Scientist: The target is a DUF4347 domain-containing protein from Thalassobaculum sp., possibly just one domain of it: MIDSRQELRPVSIVRHMHHEVLFVDPGVDSVSTLLTDLRSGFDVVHLPESGDPIAAIALHMAGRRNVSALHILSHGTPGALDLSGQRIDAAALAARPTLTAAIREALSVDGEIVLYGCSVAQGPQGAAFVDVLSTLLDRPVAASDSLVGAADLGGDWRIPARGALAFGAEARAAYPATLAKATFGIVTTINTTTTL

The starting design is an 83-residue minibinder: QEKDEDEEEEDDEADEARERFFEILKRILYETFSDGDPDSVIKKFEVLIAVFAEEKSEEIRAVLKRLVEYLYREYEEWRRRNQ

Backbone model:
Amino acid sequence: MIDSRQELRPVSIVRHMHHEVLFVDPGVDSVSTLLTDLRSGFDVVHLPESGDPIAAIALHMAGRRNVSALHILSHGTPGALDLSGQRIDAAALAARPTLTAAIREALSVDGEIVLYGCSVAQGPQGAAFVDVLSTLLDRPVAASDSLVGAADLGGDWRIPARGALAFGAEARAAYPATLAKATFGIVTTINTTTTL
Amino acid sequence: QEKDEDEEEEDDEADEARERFFEILKRILYETFSDGDPDSVIKKFEVLIAVFAEEKSEEIRAVLKRLVEYLYREYEEWRRRNQ
């Protein structure tokens, strides 16, 4: 029998470690368009449709080291992310220090967090969310204060990340939607799920 | 042990909590064994224990406790075989 430790850790784990992580919320449409031009070095993780998205992120990040950027592709509202059908605000994150510590410890010293949700940084509520999240993770947080996505729908991709966005310019230009939370027809259902 | 109609509505909420819990468990199992790095696995157990400490349903906590004990035993056996 060949040394199973070396075979249990093939080239893909040891030699090609992912330096960035992208969490994809299942509520985002047309994700395949964005992923056609994804930069190299990403571990792409799909969040569950329901349950505990903070725990899912923390569990995946726990034990990683030197992650240079944490990206979250989700819908947004001022001061919150829409993850797994739930509104995740600063209070939800602050209430779970062991989980936020696991995320923080996985990031490189100069790492950053990039949030793609529309309007997450908008207004005093958005600014407070960004500041609290940045404090909890001890890293800069880049988020948009406006509509993110298709120019035809009034969006853009101006997110103040220090590094490059996860998706190349061609994928961003081809993306046919925005990352704004859908509000007509669905609002009542979403409101009931966000009170968890 | 008696059951009434009002407890059935509480049972529906407990069923939803169990579904959330089951999705977390599936994610944890996938992450625990797909990484292959023992230090990563220990850090993932710390997250699992923190989630366990937050859970208020005694039934779900009992399931979480048994899962943590099982995964810890499986991890220790894996570690011994691969040292």

Where do they meet?

Colleague: Mostly along the binder's second helix. Its V47 rests on target A58, L59 and L99, its K44 hydrogen-bonds to the backbone of target L59, H60 and A62, and its K43 and E54 form salt bridges with target E105 and R96, respectively. The first helix lies alongside. All structures and binding outcomes here are computed predictions, not measurements.

Scientist: Say we put R20S/I28T into the binder. Gain, loss, or no real change?

Colleague: A predicted gain, making this mutant the current lead. Both first-helix positions let go of the target, R20 leaving target G51 and I28 leaving target L59. The binder shifts, and its S40 loses a hydrogen bond. These losses don't explain the gain, and neither replacement can be credited alone.

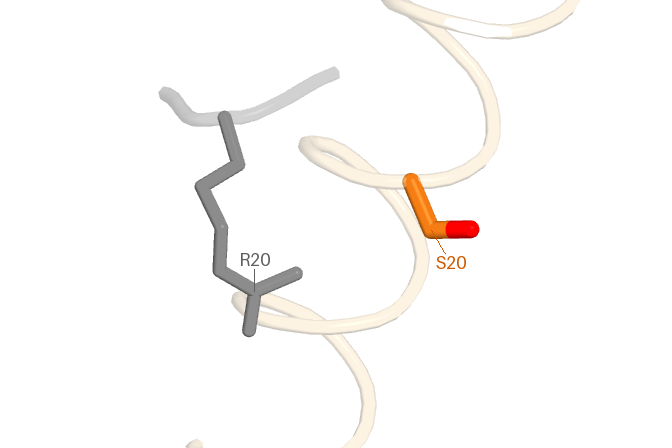
R20S, with the old binder laid onto the new pose and no target residue near enough to draw; close-ups show old side chains gray, new ones orange and target residues blue. Throughout, dashed lines are the polar contacts of just the one model drawn; the text follows the consensus of the predictions, so the two can differ.

Scientist: If K43F were the only difference from the current lead, would binding remain the same?

Colleague: No, it is predicted to fall sharply. The lysine lies against target A62 and G63 and pairs with target E105. Phenylalanine removes the charge, but the mutant cannot be placed reliably, so its contacts are unknown.

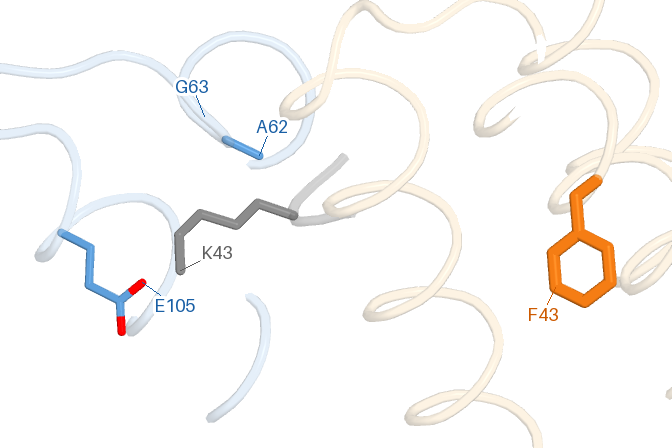
K43F laid onto the earlier pose, with target A62, G63 and E105.

Scientist: Does I24Y weaken binding?

Colleague: No, it greatly strengthens predicted binding and is carried forward. The first-helix isoleucine has no lasting contact, whereas tyrosine reaches target L47, P48, A56 and H60, hydrogen-bonding to that histidine and the target's H46 backbone. A large ring with a polar tip probably suits this partly polar patch. Binder A17, F21 and T28 also gain contacts, although binder K43 loses its salt bridge.

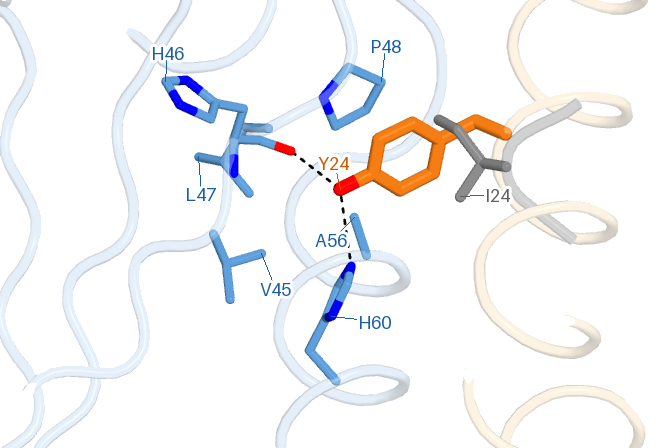
I24Y, with the old binder laid onto the new pose, beside target H46, L47, P48, A56 and H60.

Scientist: Does A50E strengthen the binder's hold?

Colleague: No, modelled binding gets weaker. This second-helix alanine touches target T98, and glutamate reaches target L99 as well. A charge beside leucine may cost more than the added contact returns in this design.

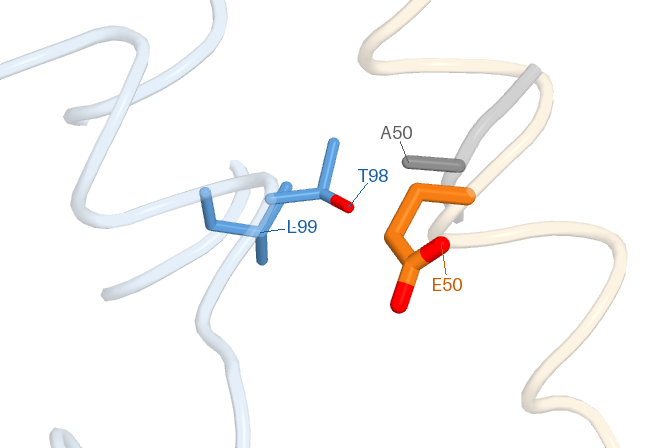
A50E beside target T98 and L99.

Scientist: Suppose we introduce K43T. Gain, loss, or little change?

Colleague: A large predicted loss. Threonine still meets target A62 and G63, but binder S40 leaves target G63 and binder V47 leaves target L99. With phenylalanine also faring badly, lysine's flexible reach or charge seems important, even though the current lead shows no salt bridge here.

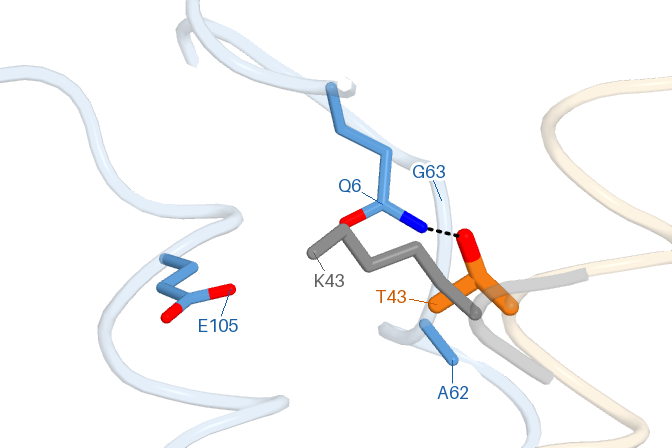
K43T with target A62, G63 and E105.

Scientist: With E54D as the only difference, would binding stay the same?

Colleague: Yes, about the same in the prediction, so the current lead stands. Aspartate keeps both the packing and the salt bridge with target R96, suggesting that a shorter acid reaches well enough.

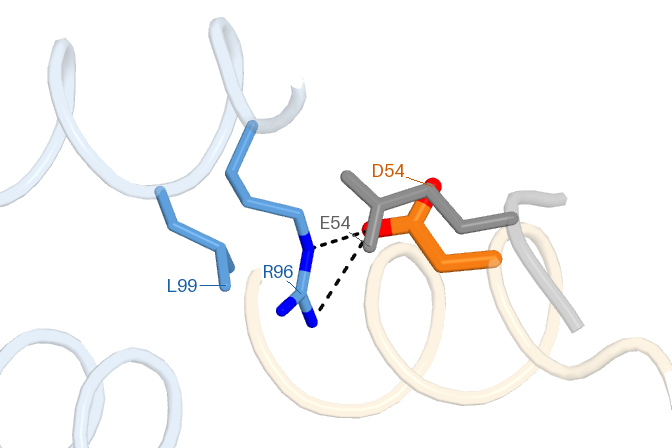
E54D near target R96 and L99.

Scientist: Does S40A/K44A weaken binding?

Colleague: Yes, predicted binding drops steeply. Binder S40 sits against target G63, while binder K44 bonds to the backbone of target L59, H60 and A62. The alanines only graze this region, and the binder moves. Losing lysine's hydrogen bonds is a plausible cause, since its ammonium group suits exposed carbonyls at a helix end, but the two effects aren't separated.

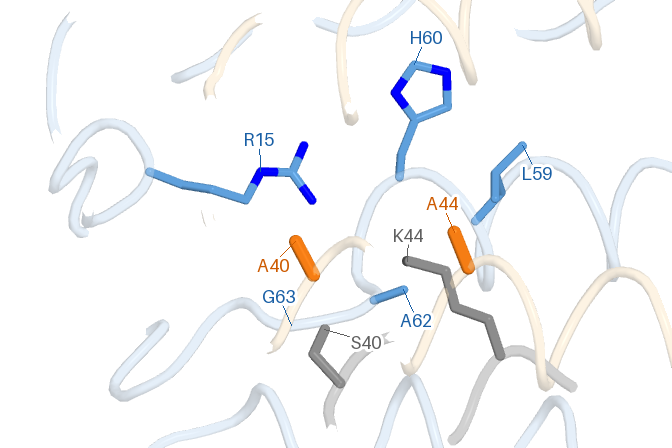
S40A/K44A with target L59, H60, A62 and G63.

Scientist: Does L48R tighten the binder's grip?

Colleague: No, the modelled grip gets much weaker. Both side chains reach target L59 from the second helix, but arginine brings charge to a hydrophobic contact, which may be why the pose changes. Binder F21 leaves target P48 and G51, and binder A17 loses its backbone bond to target S50. Binder K43 regains its salt bridge without rescuing the mutant.

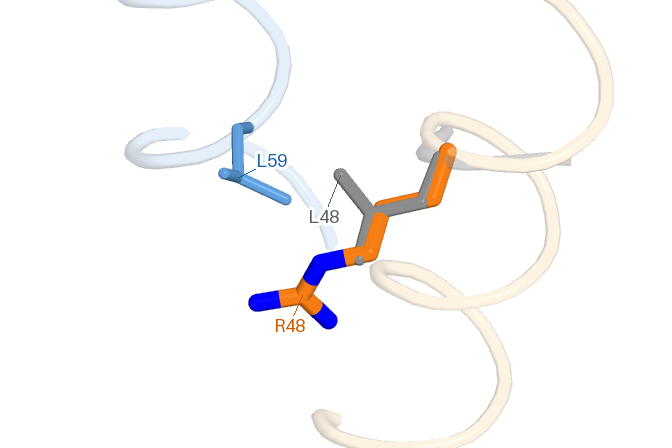
L48R against target L59.

Scientist: Say we make S20N. Does binding rise, fall or hold steady?

Colleague: It is expected to hold about steady, and serine stays. Serine only brushes target S50 and asparagine finds no regular partner, so little is exchanged.

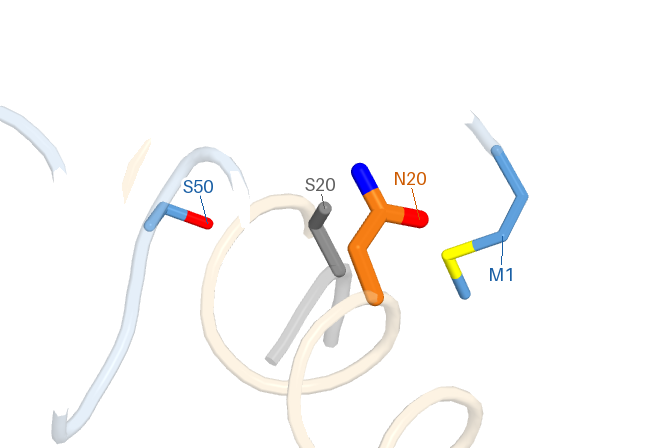
S20N near target M1 and S50.

Scientist: If only D35N changed, would binding be the same?

Colleague: No, it is predicted to decrease. This first-helix aspartate skims target S12 and R15, while asparagine makes no consistent contact. A loose attraction to that arginine may be lost, though such faint contact is thin evidence.

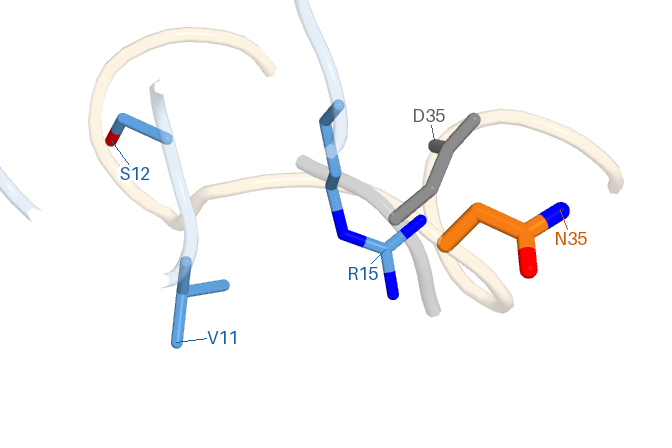
D35N near target V11, S12 and R15.

Scientist: Is binding weakened by S20D/F21I?

Colleague: Yes, severely, according to the prediction. Binder F21 spreads over target P48, G51 and D52, and isoleucine retains only the glycine. The new aspartate has no stable partner. Binder A17 also loses its bond to target S50, and binder Y24 its packing on target H60. The missing ring may be responsible, but the added charge could contribute.

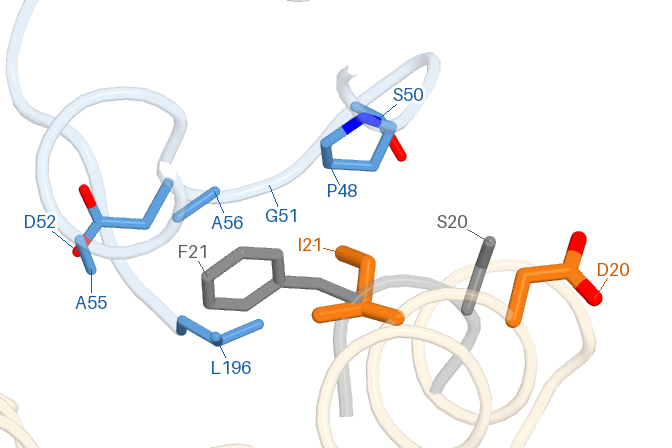
S20D/F21I with target P48, S50, G51 and D52.

Scientist: Does L29V strengthen the hold on the target?

Colleague: Yes, modelled binding strengthens, and this becomes the current lead. Leucine hardly reaches target L59, yet the smaller valine settles against it, as does binder L25. Binder Y24 rearranges, trading its bonds to target H46 and H60 for one to the target's A56 backbone, and touching target V45 instead of L47. Less bulk may let the first helix fit more snugly.

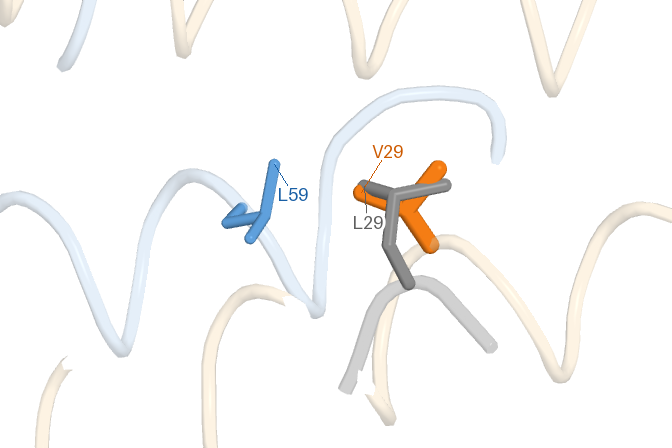
L29V beside target L59.

Scientist: Say we build in T32Q/K44A. Gain, loss, or neither?

Colleague: A predicted loss. Glutamine adds a hydrogen bond from the first helix to the target's L59 backbone, where threonine has none, but alanine gives up the backbone bonds of binder K44. Binder L25 also leaves target L59. Both mutants containing K44A fare worse, which implicates the lysine without isolating it.

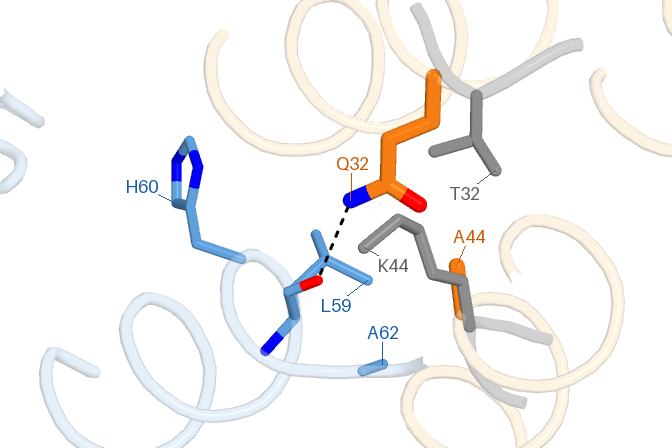
T32Q/K44A with target L59, H60 and A62.

Scientist: Would binding remain the same with E54H alone?

Colleague: Yes, computed binding is roughly unchanged, and glutamate stays. Histidine still lies against target R96 without the salt bridge, so that charge pair appears dispensable.

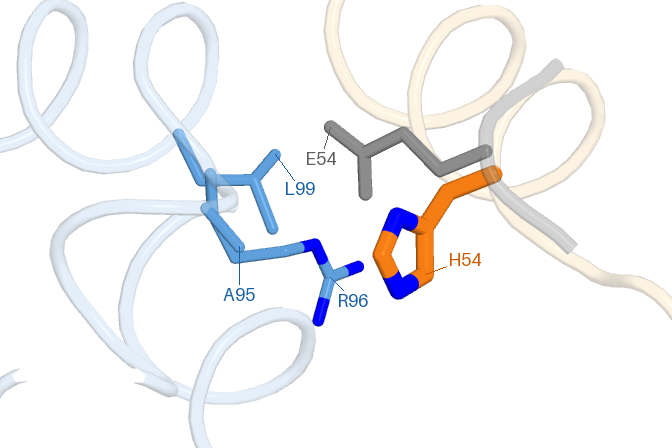
E54H near target A95, R96 and L99.

Scientist: Does A50E weaken binding now that the binder carries V29?

Colleague: No, predicted binding looks largely unaffected, though the replacement isn't kept. Glutamate again touches target L99 as well as T98, while binder V47 loses that leucine. The earlier penalty seems to depend on the surrounding design, and neither setting yields a gain.

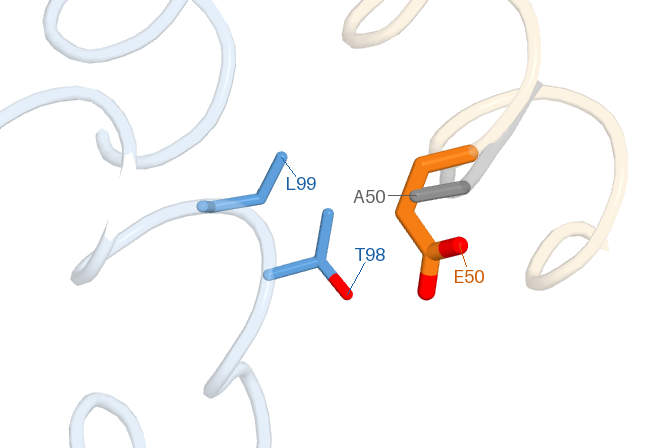
A50E in the V29 binder, beside target T98 and L99.

Scientist: Does I42A/K65Q improve the binder's hold?

Colleague: No, the predicted hold weakens. Neither position, in the second and third helices respectively, steadily touches the target before or after. Binder Y24 returns to its earlier partners, and binder S40 loses a bond to the target's G63 backbone. An effect on the binder's own fold is possible, but the contacts don't establish a cause.

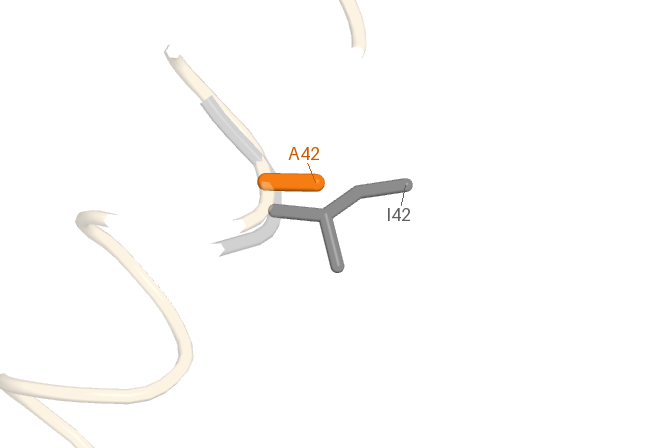
I42A, with no target residue near enough to draw.

Scientist: Suppose we add E16R. Gain, loss, or no real change?

Colleague: No real change is predicted, so the current lead remains. Neither side chain engages the target from this first-helix position, which probably explains why reversing the charge is tolerated.

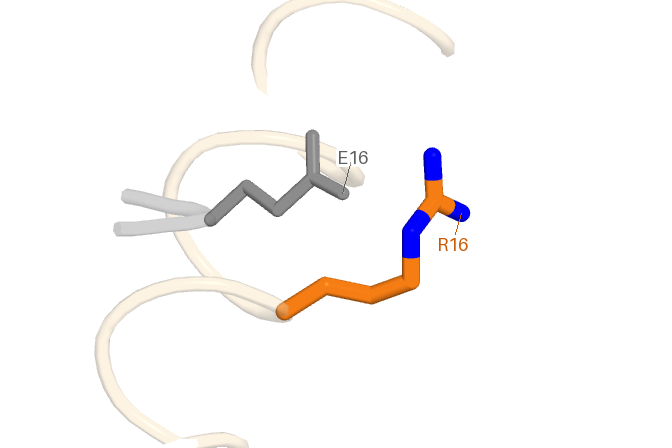
E16R, with no target residue within drawing range.

Scientist: If F21L were the sole difference, would binding hold level?

Colleague: No, it is expected to decrease greatly. The ring covers target P48, G51, D52 and A55, and leucine keeps none of those contacts. The binder shifts, its Y24 losing target V45 and the bond to target A56, and its V51 leaving target A55. Together with the mutant containing F21I, this suggests that the patch needs a broad aromatic face.

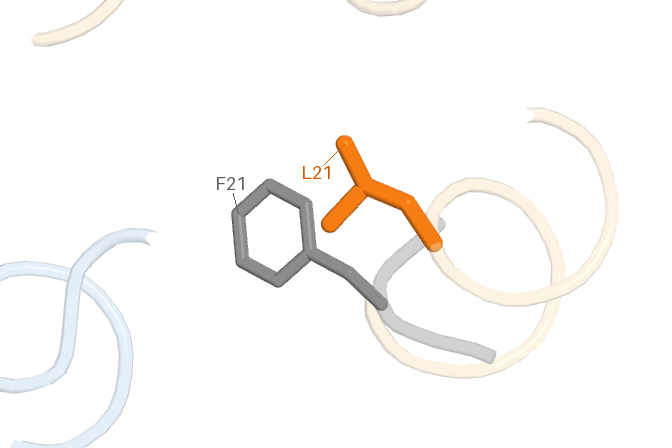
F21L, with the old binder laid onto the new pose and no target residue close enough to show.

Scientist: Which design comes out best overall?

Colleague: The one carrying R20S/I24Y/I28T/L29V, which has a confidently modelled interface and is predicted to bind far better than the start: QEKDEDEEEEDDEADEARESFFEYLKRTVYETFSDGDPDSVIKKFEVLIAVFAEEKSEEIRAVLKRLVEYLYREYEEWRRRNQ

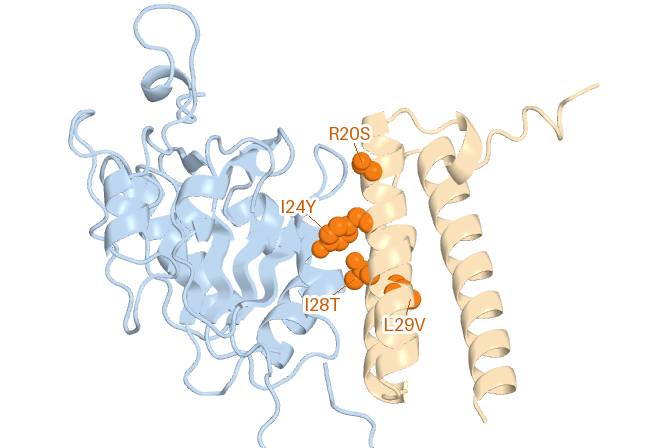
The final complex, with the target pale blue, the binder pale orange and side chains that differ from the start as orange spheres.

Scientist: So what does this target want from a binder?

Colleague: The predictions favor aromatic rings on the first helix: F21 over the target's P48 to D52 loop, and Y24 beside target P48 and A56, where it can also hydrogen-bond. They favor uncharged packing around target L59, supplied by binder L25, T28, a compact V29, V47 and L48, with binder V51 extending it to target A55 and L99.

Near target A62 and G63, they favor lysine at binder position 43 and, on evidence from paired replacements, S40 and K44 for bonding to the target's backbone. At the edges, binder position 35 prefers aspartate to asparagine, position 54 accepts either acid or histidine, and position 50 gains nothing from glutamate.

They argue against trading binder F21 for an aliphatic side chain, removing either interface lysine, or placing arginine against target L59. Even replacements away from the interface deserve care, since they too can weaken predicted binding.